Scientist: The target is a single-stranded DNA-binding protein from Burkholderiales: MSQENTVGAQKPVSLKPMQVMVRGRIEQIRSFDGTRYTRIITPAPDAYSRPQVVEVRAKQKLGEKGDEVTVVCSLGGYQRKPYQFKNKDTGEVETIVPVDHVLDVVEA

My starting design is an antibody Fv: VH: QVQLVQSGAEVKKPGASVKVSCKASGYTFLTHAIEWVRQAPRQGLEWMGEIFPQVDLARLNQKFKDRVTMTRDTSTSTVYMELSSLRSEDTAVYYCARLRFSKTGAYWGQGTLVTVSS VL: DIVMTQTPLSLSVTPGQPASISCRSSQSLVYTDTLSSLYWYLHKPGQPPQLLIYEASNLASGVPDRFSGSGSGTDFTLKISRVEAEDVGVYYCMQTLQTPLTFGGGTKVEIK

Structure prediction before any mutation:
């Protein structure tokens, strides 16, 4: 379901499918193999929720620790190595294929 | 050193449009939202909206939603605010600013006076 | 929208005397358990607003230490321990927790 976009006289601009906007404060930055992994803490959306922590990947530094930044990321994922287990209720062997999700900062 | 440099003052007639530019330098342009704030004579500060330079997306104050367009040009690190259907009550100083937290502080452009008169 | 209410609307202060300005938000401004998204600005005619206090209580670089901020949640205070002539202007609180970003109505500070 598409999200409502900006209003007014101009044409709406919206995020592309599988894109998410991450806004929060940079808590930690680490680098590995040419990639920067930035941990961002986001404020709770209401009084009944906790702040969230997400990690985004980029080629460049997004800002300094403590900065509040806003970045658009592509939501992606990859399958990890399948493994099997025996379902003790049915006796059947089941295959599990784990999926890891990633947030990659969209290049402008 | 972070700088936000705005275009010069404008005089407009009612019903016209104005487009104010704001050139940013000295920081990571794409990842820091830029805010537009105005102040009419003898009035308080009023937030008009913000633009996210990475994707040319804006969030606008509902008061202005039908009259304001915010855009950017990443090749020149410049954002724009356009206000249409001008009225005399739109006479104000318009600021671009980087207001969301940074350990180095907050940054304001020098302001752009827009005068709307017959 | 988060409504920011400043009191008083104006202050007339004898030089060297203290001043205190209150800002109340209609909702909590807590960002994390230790941070509030509340900022204090001084706006002098002909200049852009000047940041005085960030995150409720932290003094911005280059701001004299006679300024201090306190409070959390919904109640915040800006204090000037000894008002000087250069402190004249309109003071605003601002929140950045939610859009729209909102300012208090302002407090005009004058010298008697």
């Amino acid at each position: 379901m598409s999200q409502e976009n900006t209003v007014g006289a101009q044409k709406p601009v919206s995020l592309k499918p599988m894109q998410v906007m991450v806004r929060g404060r940079i808590e930690q930055i680490r680098s590995f193999d040419g990639t920067r992994y930035t941990r961002i803490i986001t404020p709770a959306p209401d009084a009944y929720s906790r702040p969230q922590v997400v990690e985004v990947r980029a080629k460049q530094k997004l800002g300094e620790k403590g900065d509040e930044v806003t970045v658009v990321c592509s939501l992606g994922g990859y399958q990890r190595k399948p493994y099997q287990f025996k379902n003790k209720d049915t006796g059947e062997v089941e295959t599990i294929v784990p999926v890891d999700h990633v947030l990659d900062v969209v290049e402008a | 050193q972070v700088q936000l440099v705005q275009s010069g003052a404008e005089v407009k007639k009612p019903g016209a449009s104005v487009k104010v530019s704001c050139k940013a330098s000295g920081y990571t342009f794409l990842t820091h939202a830029i805010e537009w704030v105005r102040q009419a004579p003898r009035q308080g500060l009023e937030w008009m909206g913000e633009i996210f330079p990475q994707v040319d997306l804006a969030r606008l104050n509902q008061k202005f939603k039908d009259r304001v367009t915010m855009t950017r040009d990443t090749s020149t690190s410049t954002v724009y605010m356009e206000l249409s259907s001008l009225r005399s009550e739109d006479t104000a100083v318009y600021y671009c600013a980087r207001l969301r937290f940074s350990k180095t502080g907050a940054y304001w452009g020098q302001g752009t006076l827009v005068t709307v008169s017959s | 929208d988060i409504v920011m209410t400043q009191t008083p609307l104006s202050l007339s202060v004898t030089p060297g005397q203290p001043a205190s300005i209150s800002c109340r938000s209609s909702q909590s401004l807590v960002y994390t358990d230790t941070l509030s998204s509340l900022y204090w600005y001084l706006h002098k005619p002909g200049q852009p607003p000047q940041l005085l206090i960030y995150e409720a209580s932290n003094l911005a670089s280059g701001v004299p230490d006679r300024f201090s901020g306190s409070g959390s949640g919904t109640d915040f205070t800006l204090k000037i321990s000894r008002v000087e002539a250069e402190d004249v202007g309109v003071y605003y609180c601002m929140q950045t927790l939610q859009t729209p970003l909102t300012f208090g109505g302002g407090t005009k500070v004058e010298i008697k």

How does it sit?

Colleague: Every structure and binding outcome here is computed, with no experiment behind it. I number sequentially along each chain and label binder residues heavy or light; unlabelled residues are the target's.

In CDR-H1, heavy Thr31 nestles against Leu62, Val69 and Val71 and hydrogen-bonds to the backbones of Leu62 and Thr70, while heavy His32 bonds to Asp67. In CDR-H2, heavy Phe52 rests on Met21 and Thr70, heavy Gln54 bonds to the backbones of Val72 and Val106, and heavy Glu50 pairs with Arg23. Heavy Arg100 in CDR-H3 forms a salt bridge with Glu68, and light Tyr31 hydrogen-bonds to that same glutamate.

Scientist: Does heavy D56F + L57V + A58T compromise predicted recognition of the target?

Colleague: Yes, predicted recognition is compromised. The shorter heavy Val57 gives up leucine's packing against Val13 and Leu15, and the other new residues only graze the target. Heavy Phe52 also leaves Met21, so CDR-H2 seems less well seated. The start remains the working design.

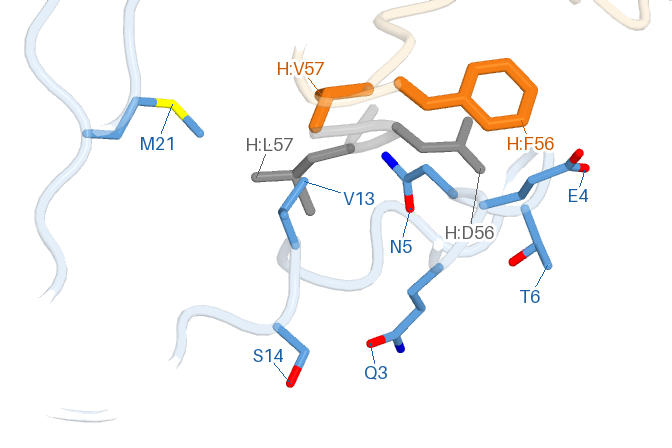
Heavy L57V and D56F near Asn5, Val13 and Met21, with old side chains gray, new ones orange and target residues blue. Dashes in these pictures mark polar contacts in a single prediction; the text goes by what most predictions agree on, which may be fewer bonds.

Scientist: Would ordering heavy R100D + F101Y give me a better predicted binder than I have now?

Colleague: No, a far worse one is predicted. No reliable pose emerges, so I can only infer why: aspartate puts a negative charge where arginine paired with Glu68. The tyrosine's share is unknown.

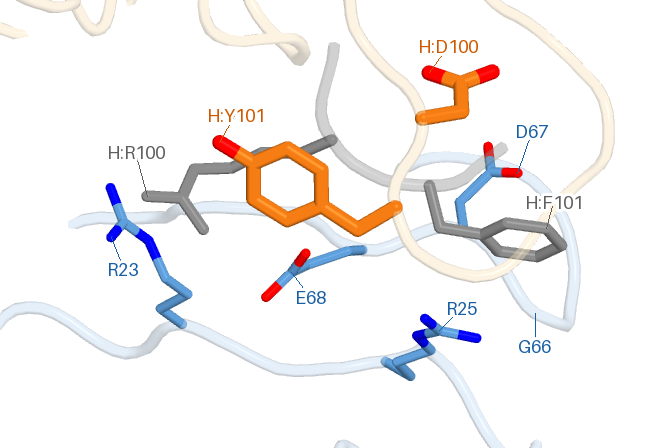
Heavy F101Y and R100D laid onto the earlier pose, beside Arg23, Arg25 and Glu68.

Scientist: Is the computed effect of heavy F52S + R100S + K103Y on affinity positive, negative, or null?

Colleague: Strongly negative in the prediction. The candidate cannot be placed with confidence. Small serines presumably replace neither the ring against Met21 and Thr70 nor the salt bridge to Glu68. Heavy Lys103 had little contact to lose.

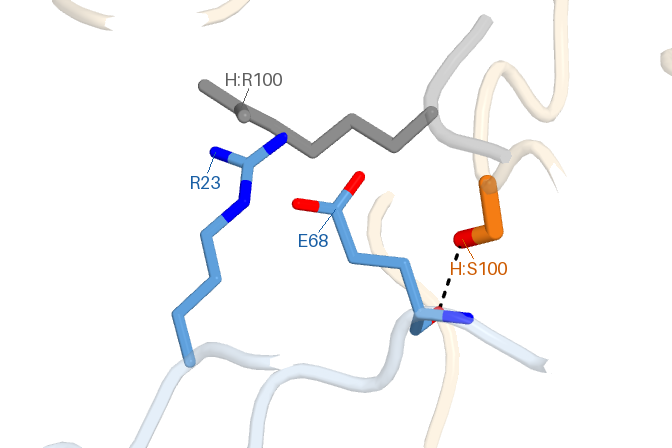
Heavy R100S with Arg23 and Glu68.

Scientist: Does heavy Q54N + light Y31F compromise modelled recognition?

Colleague: Yes, severely, and the modelled placement is uncertain. Phenylalanine lacks the hydroxyl that light Tyr31 offers Glu68, and asparagine shortens the amide's reach toward Val72 and Val106. This pair alone cannot separate those effects.

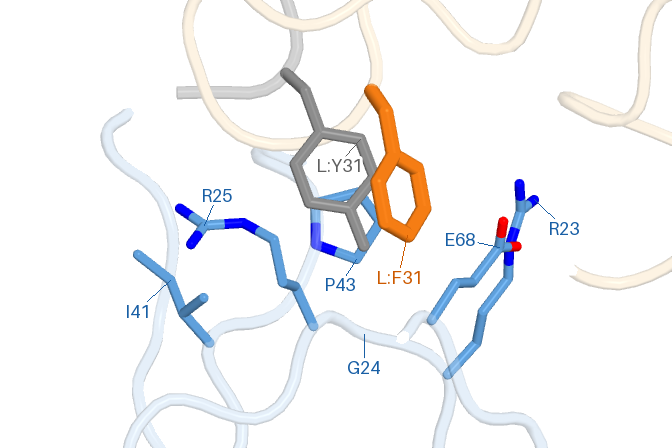
Light Y31F with Arg25, Pro43 and Glu68.

Scientist: Should I expect a better binder from heavy H32Q + light Y31D + light E55Y?

Colleague: No, expect a worse one. Light Asp31 gains a salt bridge to Arg25, but light Tyr55 surrenders one. The pose moves, and the old hydrogen bonds from heavy His32 to Asp67 and light Tyr31 to Glu68 disappear, apparently without enough compensation.

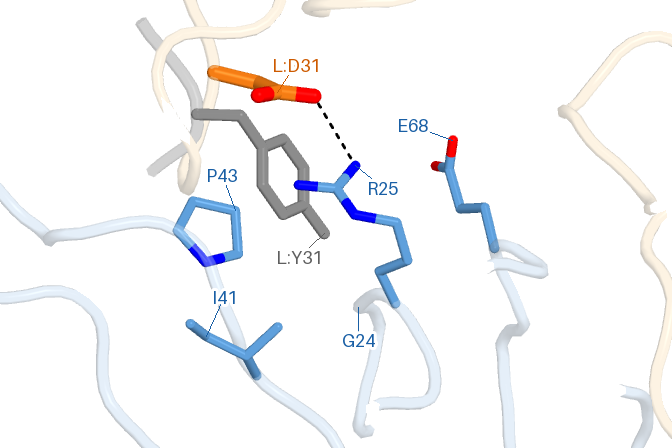
Light Y31D with Arg25, Pro43 and Glu68.

Scientist: Is the predicted effect of heavy D56F + light L97G on affinity positive, negative, or null?

Colleague: Negative, as predicted affinity falls. Heavy Phe56 finds Asn5 and Gly8, but light Gly97 loses a faint contact with Pro43, and light Tyr31 stops packing against Glu68. Glycine may loosen CDR-L3, though the contacts don't settle the cause.

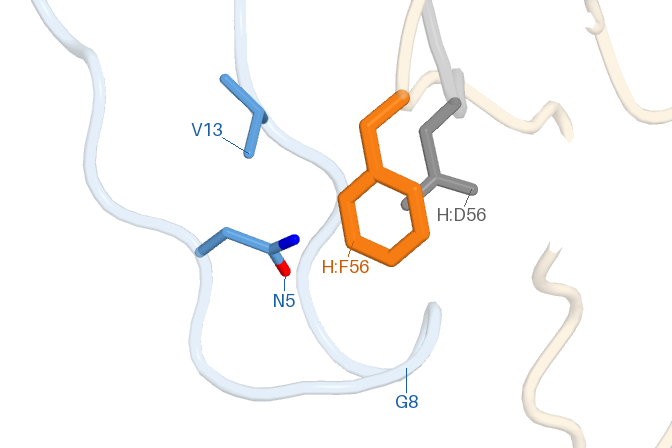
Heavy D56F with Asn5, Gly8 and Val13.

Scientist: Does heavy L30H + R100P + S102I compromise predicted recognition?

Colleague: Yes, badly, leaving no trustworthy pose. The original residues touched Ala108, paired with Glu68 and bonded to Asp67, respectively. Proline and isoleucine side chains cannot supply those polar interactions, and proline may also distort CDR-H3.

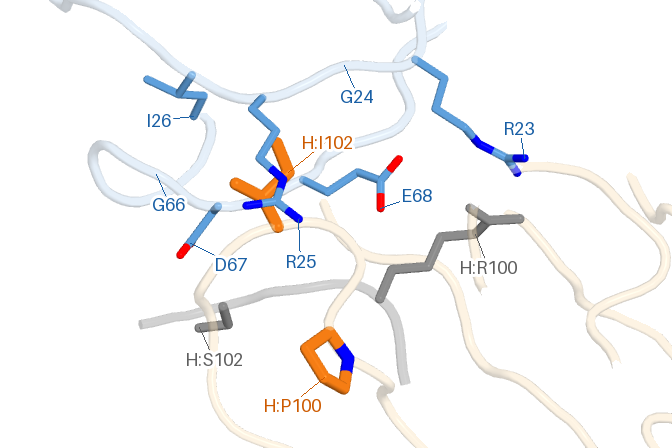
Heavy S102I and R100P laid onto the earlier pose, beside Arg23, Asp67 and Glu68.

Scientist: Would ordering heavy R100Y + light Y31T give me a better predicted binder?

Colleague: No, the prediction is worse. Heavy Tyr100 hydrogen-bonds to Arg23 and removes a close pairing of positive charges, but sacrifices the Glu68 salt bridge. Light Thr31 only brushes Ala44 in the shifted pose. Losing both polar links to Glu68 probably outweighs the gain.

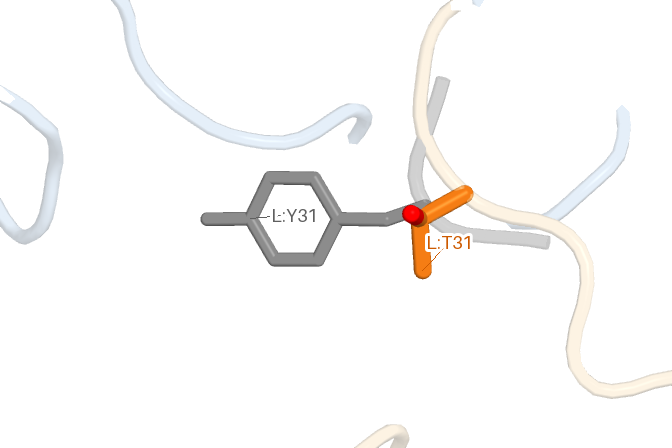
Light Y31T, with the old binder laid onto the new pose and no target residue within drawing range.

Scientist: Which way does heavy F52Y + V55W move computed affinity?

Colleague: Computed affinity goes down. Heavy Trp55 spreads across Thr70, Val71, Val72 and Val106, but the binder shifts. Heavy Tyr52 misses Met21, heavy Leu30 leaves Ala108 and heavy Thr31 releases Leu62. The added bulk seems to displace CDR-H1.

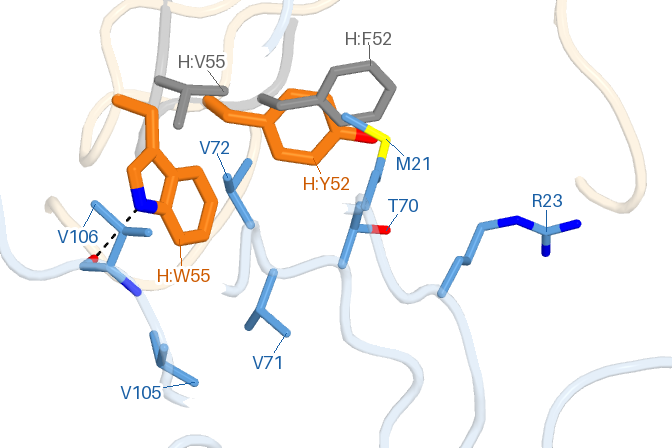
Heavy V55W and F52Y with Met21, Thr70, Val72 and Val106.

Scientist: Does heavy T31V + F101Y compromise modelled recognition?

Colleague: Yes, modelled recognition suffers. Valine has threonine's shape and keeps its packing, but has no hydroxyl for the Leu62 backbone. Heavy Tyr101 loses phenylalanine's Arg25 contact and backbone bond with Glu68. Either swap could be responsible.

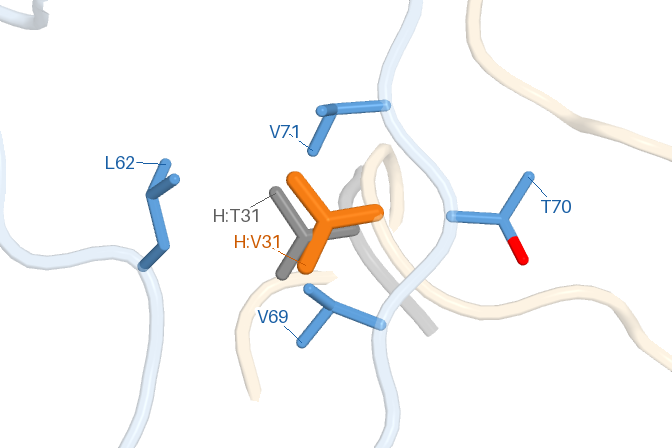
Heavy T31V with Leu62, Val69, Thr70 and Val71.

Scientist: Would ordering heavy F52I + F101L + K103R give me a better predicted binder?

Colleague: Yes, a better one is predicted, and this becomes the working design. Heavy Ile52 still covers Met21 and Thr70, so that patch needs no aromatic ring. Heavy Leu101 makes little contact, while heavy Arg103 meets Gly66, despite lying near the positive Arg25. Light Leu35 now packs against Arg25 and light Thr99 bonds to Arg23. Better seating of the light chain may explain the gain, but no single swap can take the credit.

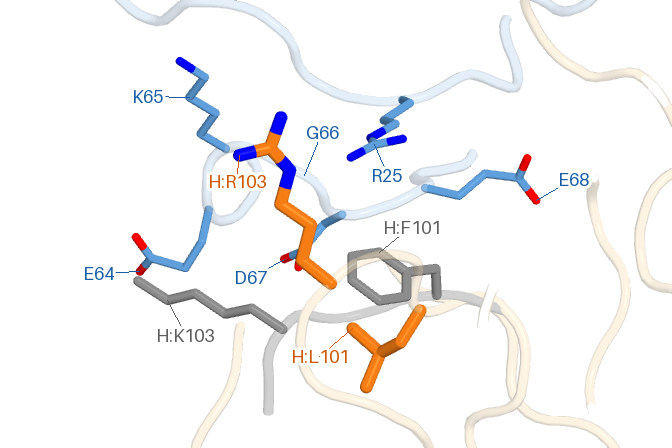
Heavy F101L and K103R with Arg25, Gly66 and Asp67.

Scientist: Is the computed effect of heavy T31Q + heavy R59E + light Y31V on affinity positive, negative, or null?

Colleague: Strongly negative in the model. Heavy Glu59 gains a salt bridge to Arg23, but the pose changes. Heavy Gln31 loses the bonds to Leu62 and Thr70, and light Val31 keeps only Pro43. A new charge pair apparently cannot make up for that.

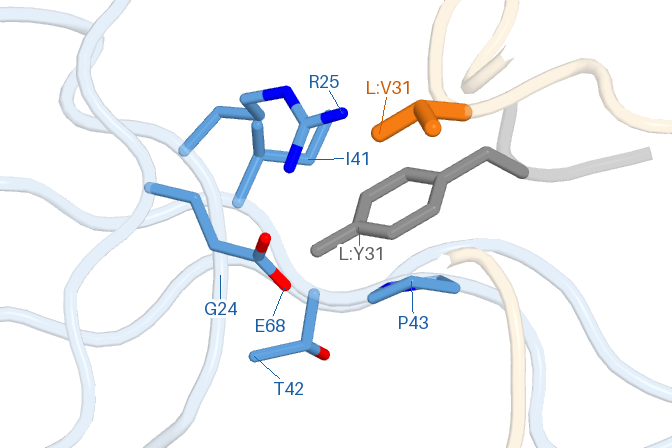
Light Y31V with Arg25, Pro43 and Glu68.

Scientist: Does heavy T31V + heavy S102G + light L35I compromise predicted recognition?

Colleague: Yes, it is predicted to weaken. Heavy Val31 again lacks the Leu62 hydrogen bond, light Ile35 scarcely reaches Arg25, and heavy His32 loses its bond to Asp67. Heavy position 102 makes only faint contact before and after.

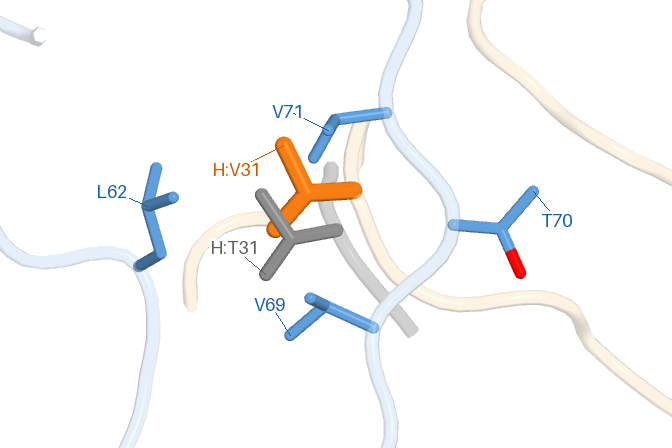
Heavy T31V with Leu62, Thr70 and Val71.

Scientist: Should I expect a better binder from heavy L30W + heavy R100S + light P100E?

Colleague: No, expect a worse one. Heavy Trp30 adds contacts with Gln60, Leu62 and Val105 as the binder moves. However, heavy Ser100 cannot form the Glu68 salt bridge, and light Glu100 abandons proline's contact with Val7. Those losses plausibly outweigh the larger ring's packing.

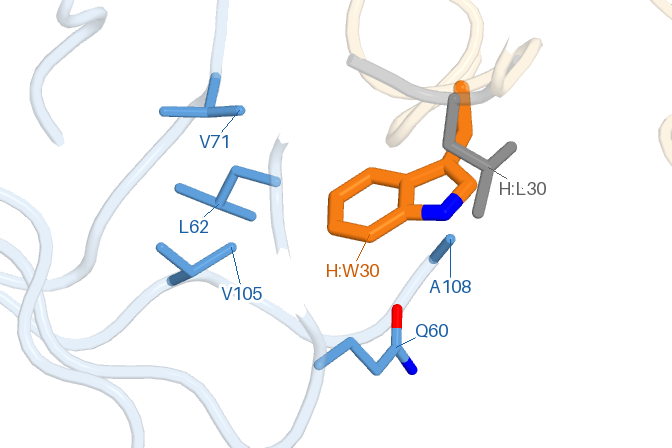
Heavy L30W with Gln60, Leu62, Val105 and Ala108.

Scientist: Is the predicted effect of heavy H32Y + V55A on affinity positive, negative, or null?

Colleague: Positive in the prediction, so both swaps join the working design. Heavy Tyr32 keeps histidine's Asp67 bond and Val69 packing, and reaches farther to touch Gly63 and bond to the Glu64 backbone. Heavy Ala55 still meets Val72, and the backbone of heavy Arg103 gains a bond to Asp67. Tyrosine's reach is a plausible explanation, although neither swap is isolated.

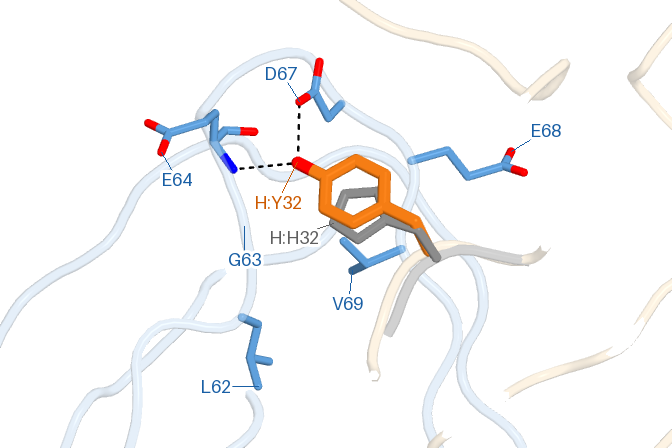
Heavy H32Y with Gly63, Glu64, Asp67 and Val69.

Scientist: Does heavy R100K + light Y31F compromise modelled recognition?

Colleague: Yes, modelled recognition drops sharply. Heavy Lys100 touches Glu68 without forming the salt bridge, and light Phe31 loses the hydrogen bonds to Glu68 and the Arg25 backbone. Heavy Glu50 also loses its pairing with Arg23. Keeping the charge and the ring seems insufficient where particular hydrogen-bonding groups are needed.

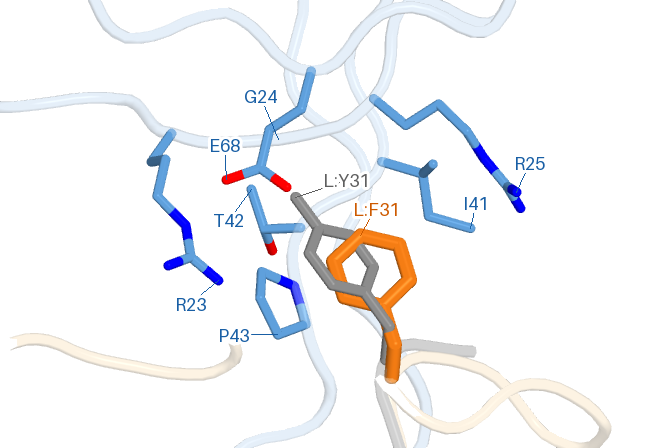
Light Y31F with Arg25, Thr42, Pro43 and Glu68.

Scientist: Would ordering heavy T31S + Q54N give me a better predicted binder?

Colleague: No, an equivalent one is predicted, so the working design stays. Heavy Ser31 packs less but keeps the Leu62 bond that valine and glutamine lost, suggesting the small hydroxyl side chain matters. Heavy Asn54 preserves glutamine's contacts, which casts suspicion on light Y31F in their earlier pairing.

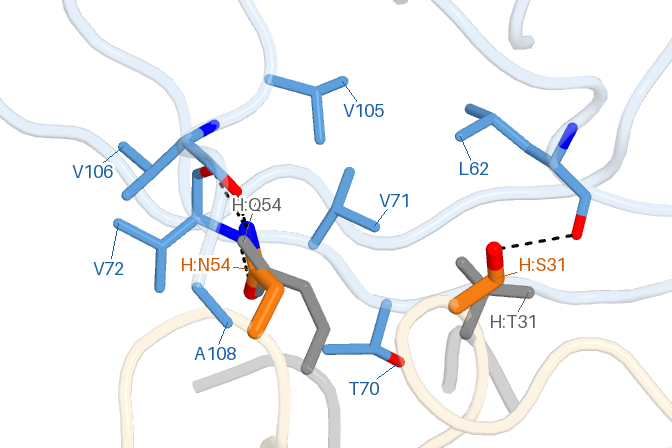
Heavy Q54N and T31S with Leu62, Thr70, Val72 and Val106.

Scientist: Is the computed effect of heavy Q54L + L57Y + R103Y on affinity positive, negative, or null?

Colleague: About null in the model, and the swaps aren't kept. Heavy Leu54 loses the bonds to Val72 and Val106 but packs against Val71 and Ala108. Heavy Tyr57 adds Ala9 and Val13, and heavy Tyr103 retains the backbone bond to Asp67. New packing may offset the lost bonds.

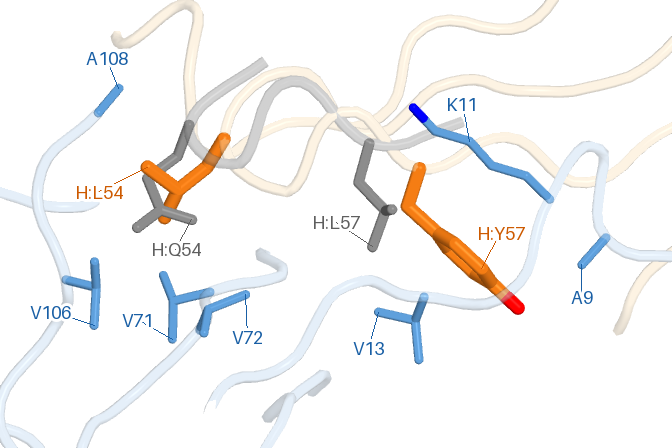
Heavy Q54L and L57Y with Ala9, Val13, Val71 and Ala108.

Scientist: Which design comes out best overall?

Colleague: The one carrying heavy H32Y + F52I + V55A + F101L + K103R: VH: QVQLVQSGAEVKKPGASVKVSCKASGYTFLTYAIEWVRQAPRQGLEWMGEIIPQADLARLNQKFKDRVTMTRDTSTSTVYMELSSLRSEDTAVYYCARLRLSRTGAYWGQGTLVTVSS VL: DIVMTQTPLSLSVTPGQPASISCRSSQSLVYTDTLSSLYWYLHKPGQPPQLLIYEASNLASGVPDRFSGSGSGTDFTLKISRVEAEDVGVYYCMQTLQTPLTFGGGTKVEIK

It is predicted to bind far better than the start, with moderate confidence in the interface. In this model, heavy Leu101 also recovers the Arg25 packing and the backbone bond with Glu68.

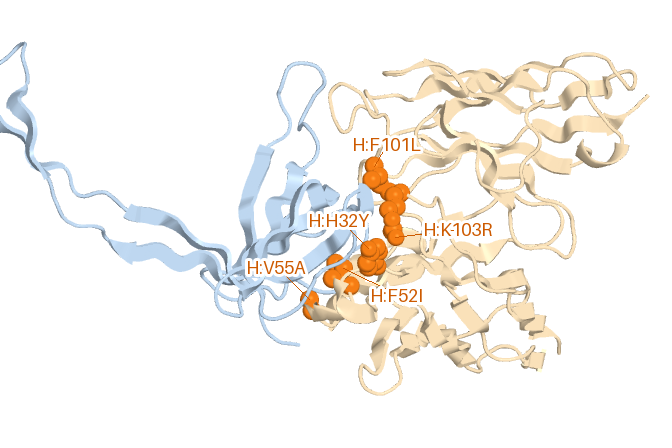
The whole final complex, with the target pale blue, the binder pale orange and side chains that differ from the start as orange spheres.

Scientist: So what does this target want from a binder?

Colleague: The predictions favor a precise polar grip on Glu68, from arginine at heavy 100 and tyrosine at light 31. Every candidate replacing either fares worse, though always with other swaps present. They also favor a small hydroxyl side chain at heavy 31 for the Leu62 backbone, and tyrosine at heavy 32 to span Glu64 and Asp67.

Around that core, the preferred design uses modest hydrophobic residues: heavy Ile52 on Met21 and Thr70, heavy Ala55 on Val72, and heavy Leu101 and light Leu35 along Arg25. Heavy Glu50 and light Thr99 provide polar partners for Arg23. Heavy 54 and 103 appear more tolerant.

The predictions argue against removing the hydroxyl at position 31 of either chain, adding tryptophan bulk at heavy 30 or 55, or accepting new peripheral contacts at the cost of the bonds to Leu62, Asp67 and Glu68.